# Side-chain changes in a minibinder against a Paenibacillus MarR-type protein

A polar asparagine sits among the leucines and methionines of a helix near the end of the target, an HTH marR-type domain-containing protein from Paenibacillus. The binder is a 63-residue minibinder with two helices joined by a loop.

Target sequence: MLTSRVIEQLEVTLQHVMRKMVHYNKMMDNSFSGSQVSALETILAKQPLKVSELAEELSLSSSAVTLLCDKLIENGYVRRERIQDDRRVVCMLITEQGKEVLEALQCKERDLVAQWLSGIDVHELRGLNETLMKIRDNARKYKN

Starting binder: MDDIDLAIANLVVLLAERVAKEIARFRRTGKASPKTGLDDDEMRTFLKMLDRWAKRLERAERQ

All structures and outcomes here come from computational prediction of the interface, not from measurement. Each variant is built on and compared with the template, the best design up to that point.

## The two helices and the N-terminus

L15T places a small polar residue in binder helix 1. The starting design has no reliable placement on the target, so Leu15 has no known partners. The change presumably makes the binder inferior to the template. The variant's placement is also uncertain, leaving no contacts to explain the result.

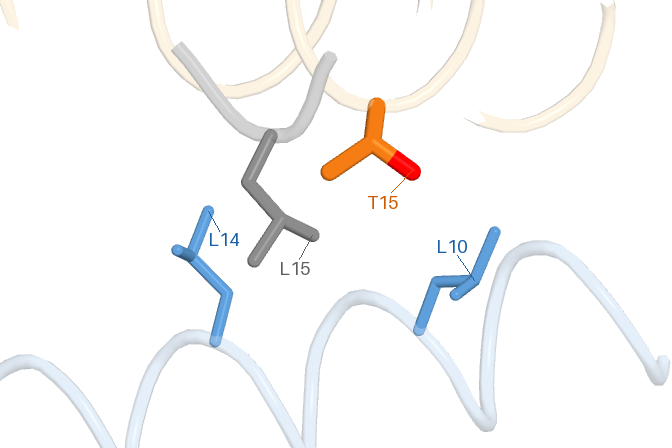
L15T near target Leu10 and Leu14, with the old binder laid onto the new pose, the old side chain gray, the new one orange and target residues blue. Each close-up shows one of several predicted models, with close polar atoms joined by dashes; the text counts only contacts that most of the models share.

N10F+E42I+R52A replaces polar residues in both helices with nonpolar ones, again at positions without established contacts. Computationally, this variant binds unfavorably compared with the template. It finds no dependable pose, and the three effects cannot be separated.

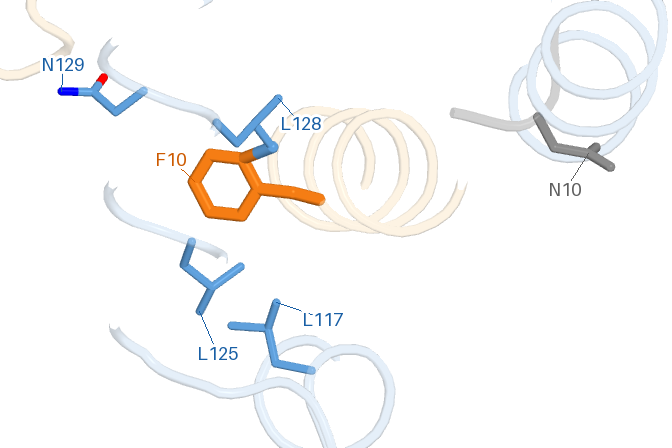
N10F near target Leu117, Leu125, Leu128 and Asn129, with the old binder laid onto the new pose.

A7I+V13I+T45E+W53F enlarges two side chains in helix 1, and adds a charge and shrinks a ring in helix 2. None has known partners. When these changes enter the template, predicted binding declines. The complex remains too uncertain to suggest why.

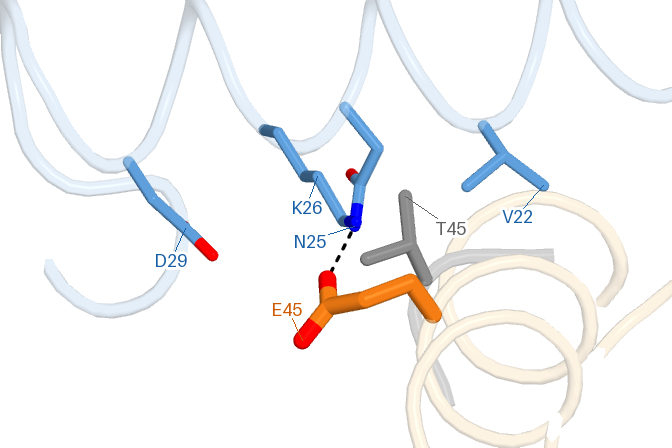
T45E beside target Val22, Asn25, Lys26 and Asp29.

D2S removes a negative charge just before helix 1, where Asp2 has no assigned contact. The change presumably makes a binder superior to the template, and it is carried forward. The complex now has a credible pose, yet Ser2 only grazes target Arg110, so its contacts do not explain the gain. Less charge in the binder's acidic N-terminal stretch may help.

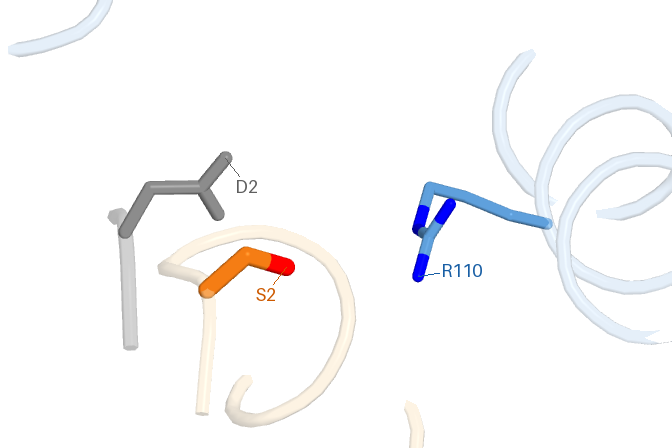
D2S beside target Arg110.

## The faces of helix 1 and helix 2

N10L replaces a helix 1 asparagine that hydrogen-bonds to target Asn129 and Arg136 and rests on Leu132. Computationally, this variant binds far less favorably than the template. The pose becomes unreliable. Leucine cannot make those hydrogen bonds, which this template may need to hold its position.

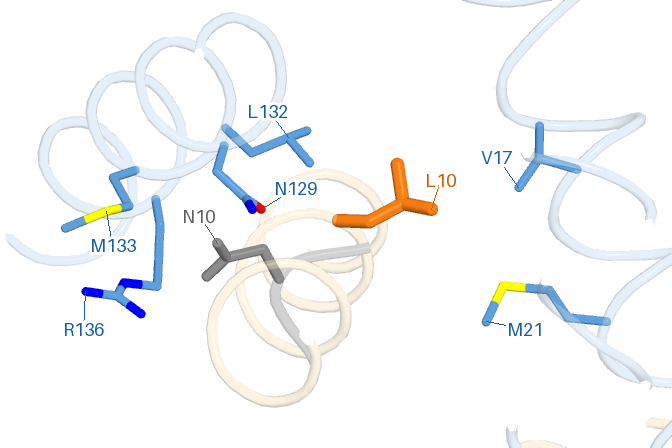
N10L near target Asn129, Leu132, Met133 and Arg136, with the variant laid onto the earlier pose.

R52N shortens a helix 2 residue that forms a salt bridge with target Glu109. With this change, predicted binding falls sharply, and the binder has no trustworthy placement. Asparagine lacks both the charge and the reach of arginine, so the salt bridge is probably an important anchor.

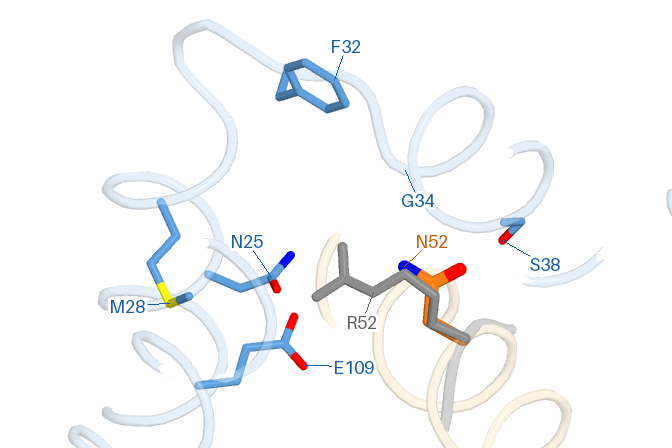
R52N with target Asn25, Ser38 and Glu109.

L15F enlarges a helix 1 side chain that packs against target Leu14 and Met18. The change presumably makes the binder superior, and this variant becomes the template. Phe15 keeps both partners and adds target Gln15, so the ring probably covers this surface more fully. Neighbors adjust: binder Val12 moves from target Met21 to Met18, Glu42 pairs with target Arg19, and binder Arg18 and Leu38 lose some packing.

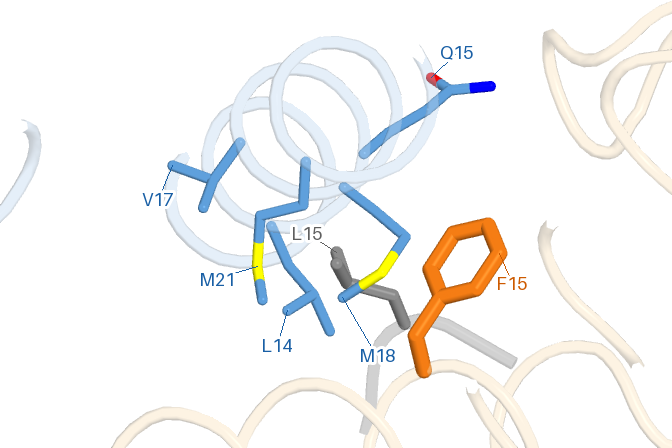
L15F against target Leu14, Gln15 and Met18.

L11R+F46M+L57I alters three hydrophobic residues. Binder Leu11 lies on target Leu132, Phe46 lies on Met18 and Val22, and Leu57 only brushes Arg136. Computationally, the variant binds much less favorably than the template, and it loses its defined pose. A charge pushed against Leu132 is a plausible cause, though losing the Phe46 ring could also matter.

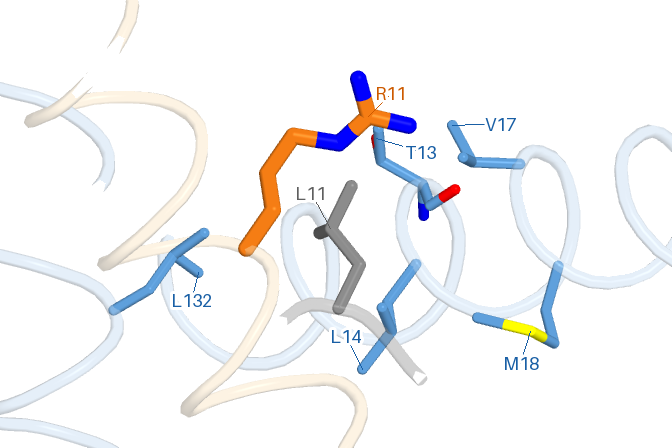
L11R near target Leu14, Val17 and Leu132, with the variant laid onto the earlier pose.

## The Met18–Val22 surface and the edges of the site

L6R+V19Y+E42F+T45V spans both helices. Binder Leu6 rests on target Asn129, and Val19 has no lasting contact. Glu42 pairs with target Arg19 and touches Val22, while Thr45 lies against Val22, Asn25 and Lys26. When these changes are introduced, predicted binding improves, and all four join the template.

Arg6 and Val45 keep their predecessors' partners, Tyr19 hydrogen-bonds to target Gln15, and Phe42 spreads over Met18, Arg19 and Val22. The added packing and hydrogen bond may outweigh the salt bridges lost from binder Glu42 to Arg19 and from binder Arg56 to Glu109. No single change can be credited.

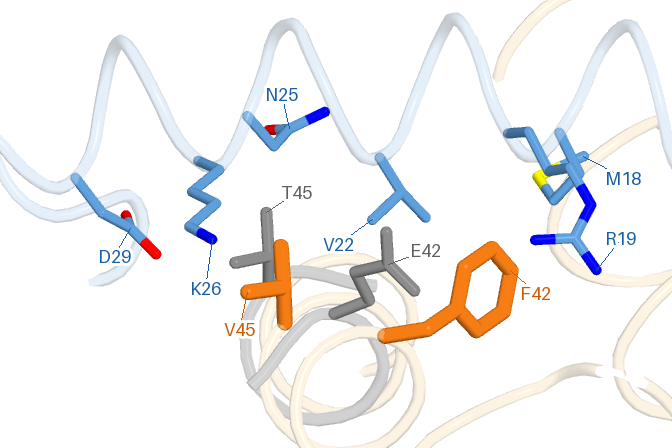
T45V and E42F beside target Met18, Arg19, Val22, Asn25 and Lys26.

S2N changes the N-terminal residue that skims target Arg110. It presumably leaves the binder on par with the template, which stays as it is. Asn2 makes the same faint contact, suggesting that either small, neutral polar residue serves here.

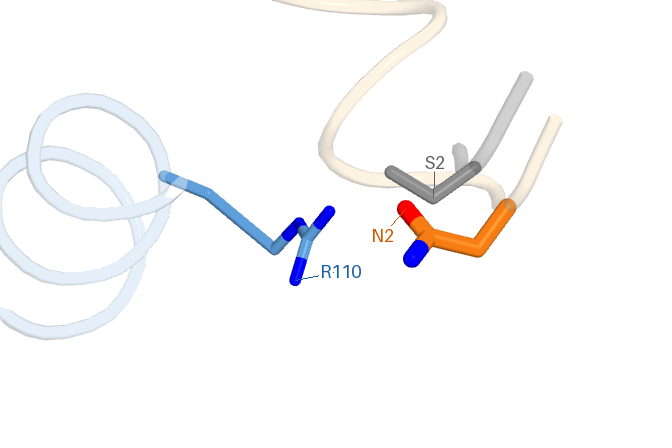
S2N beside target Arg110.

A7S+L38W+F42Y touches both helices and the loop. The backbone of binder Ala7 hydrogen-bonds to target Asn129, Leu38 grazes Gln15 and Arg19, and Phe42 covers Met18, Arg19 and Val22. Computationally, the variant binds unfavorably compared with the template. Ser7 adds a hydrogen bond to Asn129, but Trp38 hardly reaches Arg19 and Tyr42 retains only Val22. Binder Glu17 also leaves target Ala139. The reduced packing may cost more than the new bond returns.

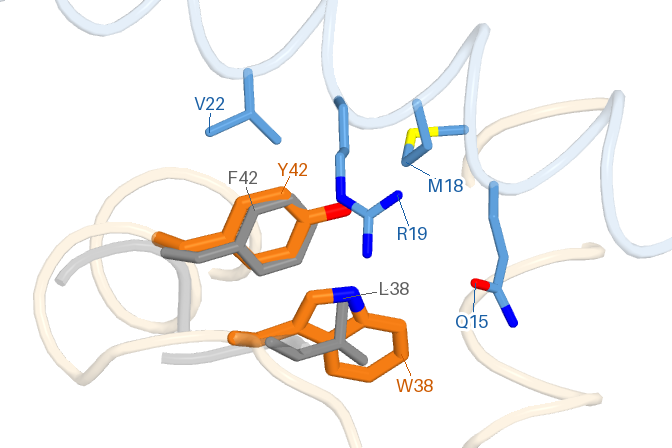
F42Y and L38W near target Gln15, Met18, Arg19 and Val22.

K55H replaces a helix 2 lysine with no persistent target contact. Predicted binding holds steady, and the change is not kept. His55 packs against target Leu58 and hydrogen-bonds to its backbone, while binder Ile8 gains target Trp116 and Leu117. However, the salt bridges from binder Asp5 to Arg110 and from Glu17 to Arg140 disappear, so gains and losses appear to cancel.

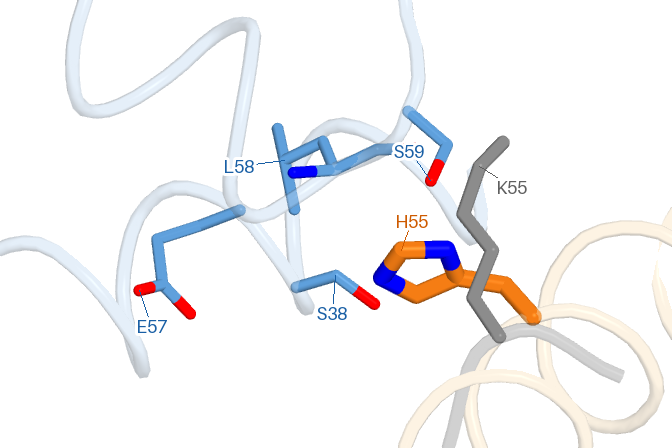
K55H near target Ser38, Glu57, Leu58 and Ser59.

## Charged contacts and the helix 1 face

I8Y+R52A+K55D+R56T enlarges one helix 1 residue and removes three positive charges from helix 2. Binder Ile8 packs on target Met21 and Val113, Arg52 engages Asn25 and Glu109, Arg56 pairs with Glu41, and Lys55 is free. These changes presumably make the binder far inferior to the template. Tyr8 keeps its packing and hydrogen-bonds to Asn25, but none of the new helix 2 residues holds the target. Losing the pairings with its glutamates is the likely cost, consistent with R52N.

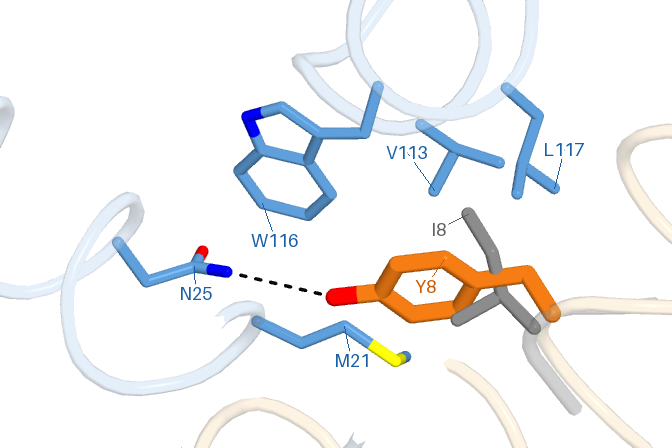
I8Y among target Met21, Asn25, Val113, Trp116 and Leu117.

R18N+F42Y+V45D alters binder Arg18, which pairs with target Glu11, along with Phe42 and Val45, which flank target Val22. Computationally, the variant binds much less favorably than the template. Asn18 makes no lasting contact, and Tyr42 again lacks Met18. Asp45 forms a salt bridge with Lys26 but gives up Val22 and Asn25. That bridge apparently cannot repay the lost packing and Glu11 pairing, though the causes remain entangled.

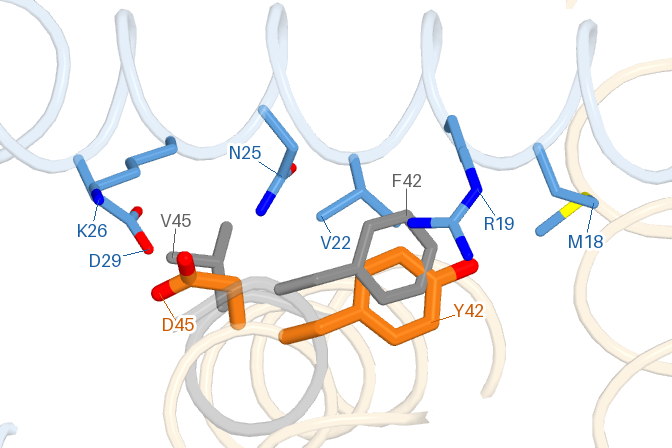
F42Y and V45D beside target Met18, Arg19, Val22, Asn25 and Lys26.

D5E+A7M+F42L changes binder Asp5, which pairs with target Arg110, Ala7, whose backbone bonds to Asn129, and Phe42, which lies over Met18, Arg19 and Val22. When these are introduced, predicted binding stays about level, and the template is retained. Met7 reaches a hydrophobic patch of target Leu117, Leu125 and Leu128. Glu5 touches Arg110 without a salt bridge, and Leu42 contacts only Val22 and His23. A gain at position 7 may be masked by these losses.

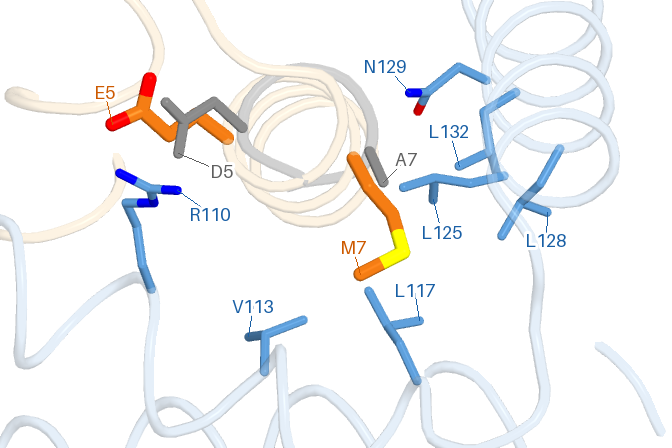
A7M and D5E near target Arg110, Leu117, Leu125, Leu128 and Asn129.

F15P replaces the ring lying on target Leu14, Gln15 and Met18. It presumably makes the binder far inferior to the template, and no reliable pose remains. Proline removes most of that packing surface and lacks the backbone NH a helix needs, so it probably also distorts helix 1.

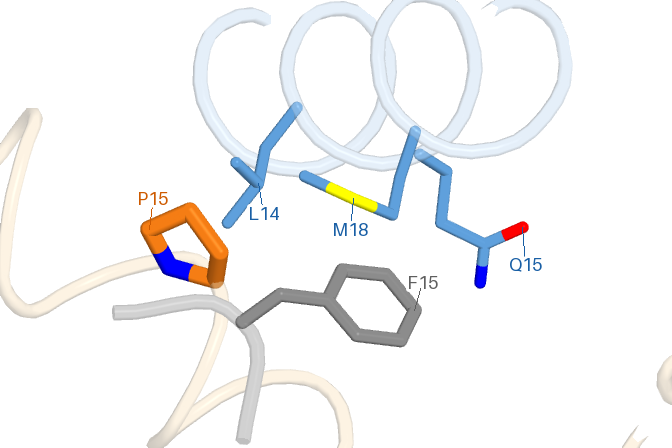
F15P near target Leu14, Gln15 and Met18, with the variant laid onto the earlier pose.

L14P+E17K+R52V changes three interface residues. Binder Leu14 packs on target Leu14 and Ile135. Glu17 touches Ala139 and pairs with Arg140 and Lys143, while Arg52 holds Asn25 and Glu109. Computationally, the variant binds far less favorably than the template, and its placement is uncertain. A mid-helix proline, a charge reversal facing basic residues and the loss of Arg52 could each contribute.

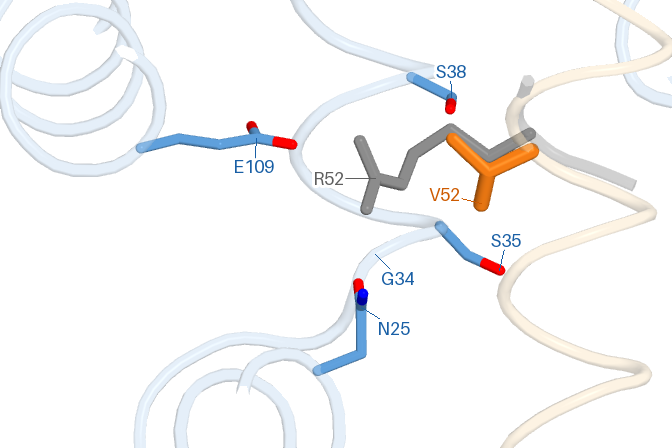
R52V near target Asn25, Ser38 and Glu109, with the variant laid onto the earlier pose.

## Around target Asn129

S2N+A7L+N10L acts on the start of the binder. Ser2 grazes target Arg110, the Ala7 backbone bonds to Asn129, and Asn10 bonds to Asn129 and Arg136 while touching Leu132. With these changes, predicted binding improves, and the variant becomes the template. Asn2 still only grazes Arg110. Leu7 packs into target Leu117, Leu125 and Leu128, and Leu10 lies on Asn129, Leu132 and Met133.

N10L alone was strongly unfavorable in an earlier template, so its effect depends on context. Leu7, or the changes adopted in between, may supply enough anchoring for packing to replace the hydrogen bonds of Asn10.

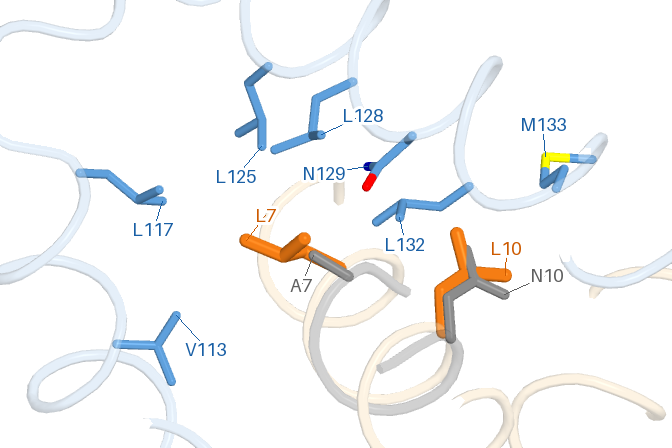
N10L and A7L against target Leu117, Leu125, Leu128, Asn129, Leu132 and Met133.

D3T replaces a helix 1 aspartate that packs on target Leu125 and Arg126, forms a salt bridge with Arg126, and bonds through its backbone to Asn129. The change presumably makes the binder inferior to the template and is dropped. Thr3 merely brushes Asn129, and binder Ile4, Leu7 and Leu10 each lose some packing. The salt bridge probably holds this end of the helix against the target.

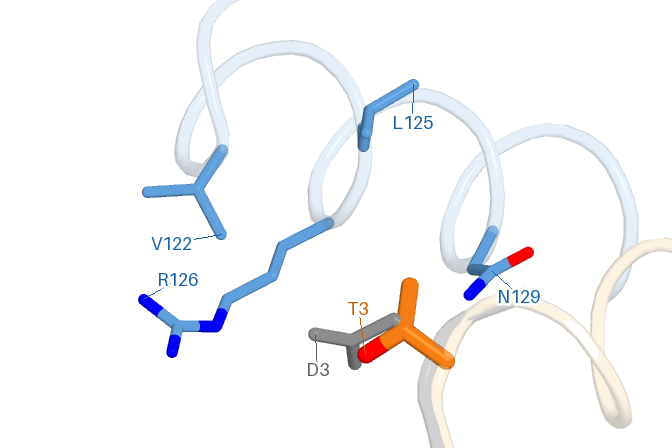
D3T near target Val122, Leu125, Arg126 and Asn129.

## What the target wants from a binder

The best design overall carries D2N+L6R+A7L+N10L+L15F+V19Y+E42F+T45V relative to the start. It is predicted to bind far better, with a confidently modelled interface.

Final binder: MNDIDRLIALLVVLFAERYAKEIARFRRTGKASPKTGLDDDFMRVFLKMLDRWAKRLERAERQ

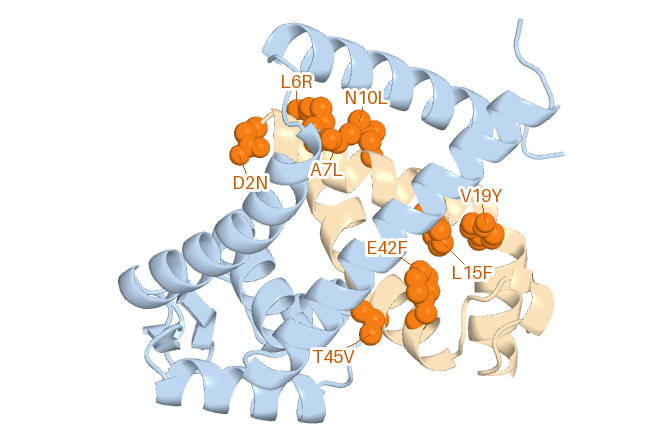
The final complex, with the target pale blue, the binder pale orange and side chains that differ from the start as orange spheres.

The predictions favor a hydrophobic face on both binder helices. In helix 1, Ile4, Leu7 and Ile8 cover the target surface formed by Met21, Val113, Leu117, Leu125 and Leu128. Binder Leu10 and Leu14 meet target Leu132, although leucine at position 10 is favored only alongside other changes. An aromatic ring at position 15 suits target Leu14 and Met18, with binder Tyr19 hydrogen-bonding to Gln15 nearby. In helix 2, nonpolar Phe42, Val45, Phe46 and Met49 surround target Val22.

Around this core, the predictions favor complementary charges. Single changes support binder Arg52 opposite target Glu109 and binder Asp3 opposite Arg126. Binder Asp5, Glu17, Arg18 and Arg56 pair with target Arg110, Arg140, Glu11 and Glu41, respectively, but are tested only in combinations. Position 2 does better with serine or asparagine than with aspartate.

The predictions disfavor proline within helix 1 and the loss of Arg52 or Asp3. Variants with a charge at position 11 or 45, or tyrosine at 42, also fare worse, though always with other changes present. A new hydrogen bond or salt bridge is not expected to help if it comes at the expense of established packing or charge pairs.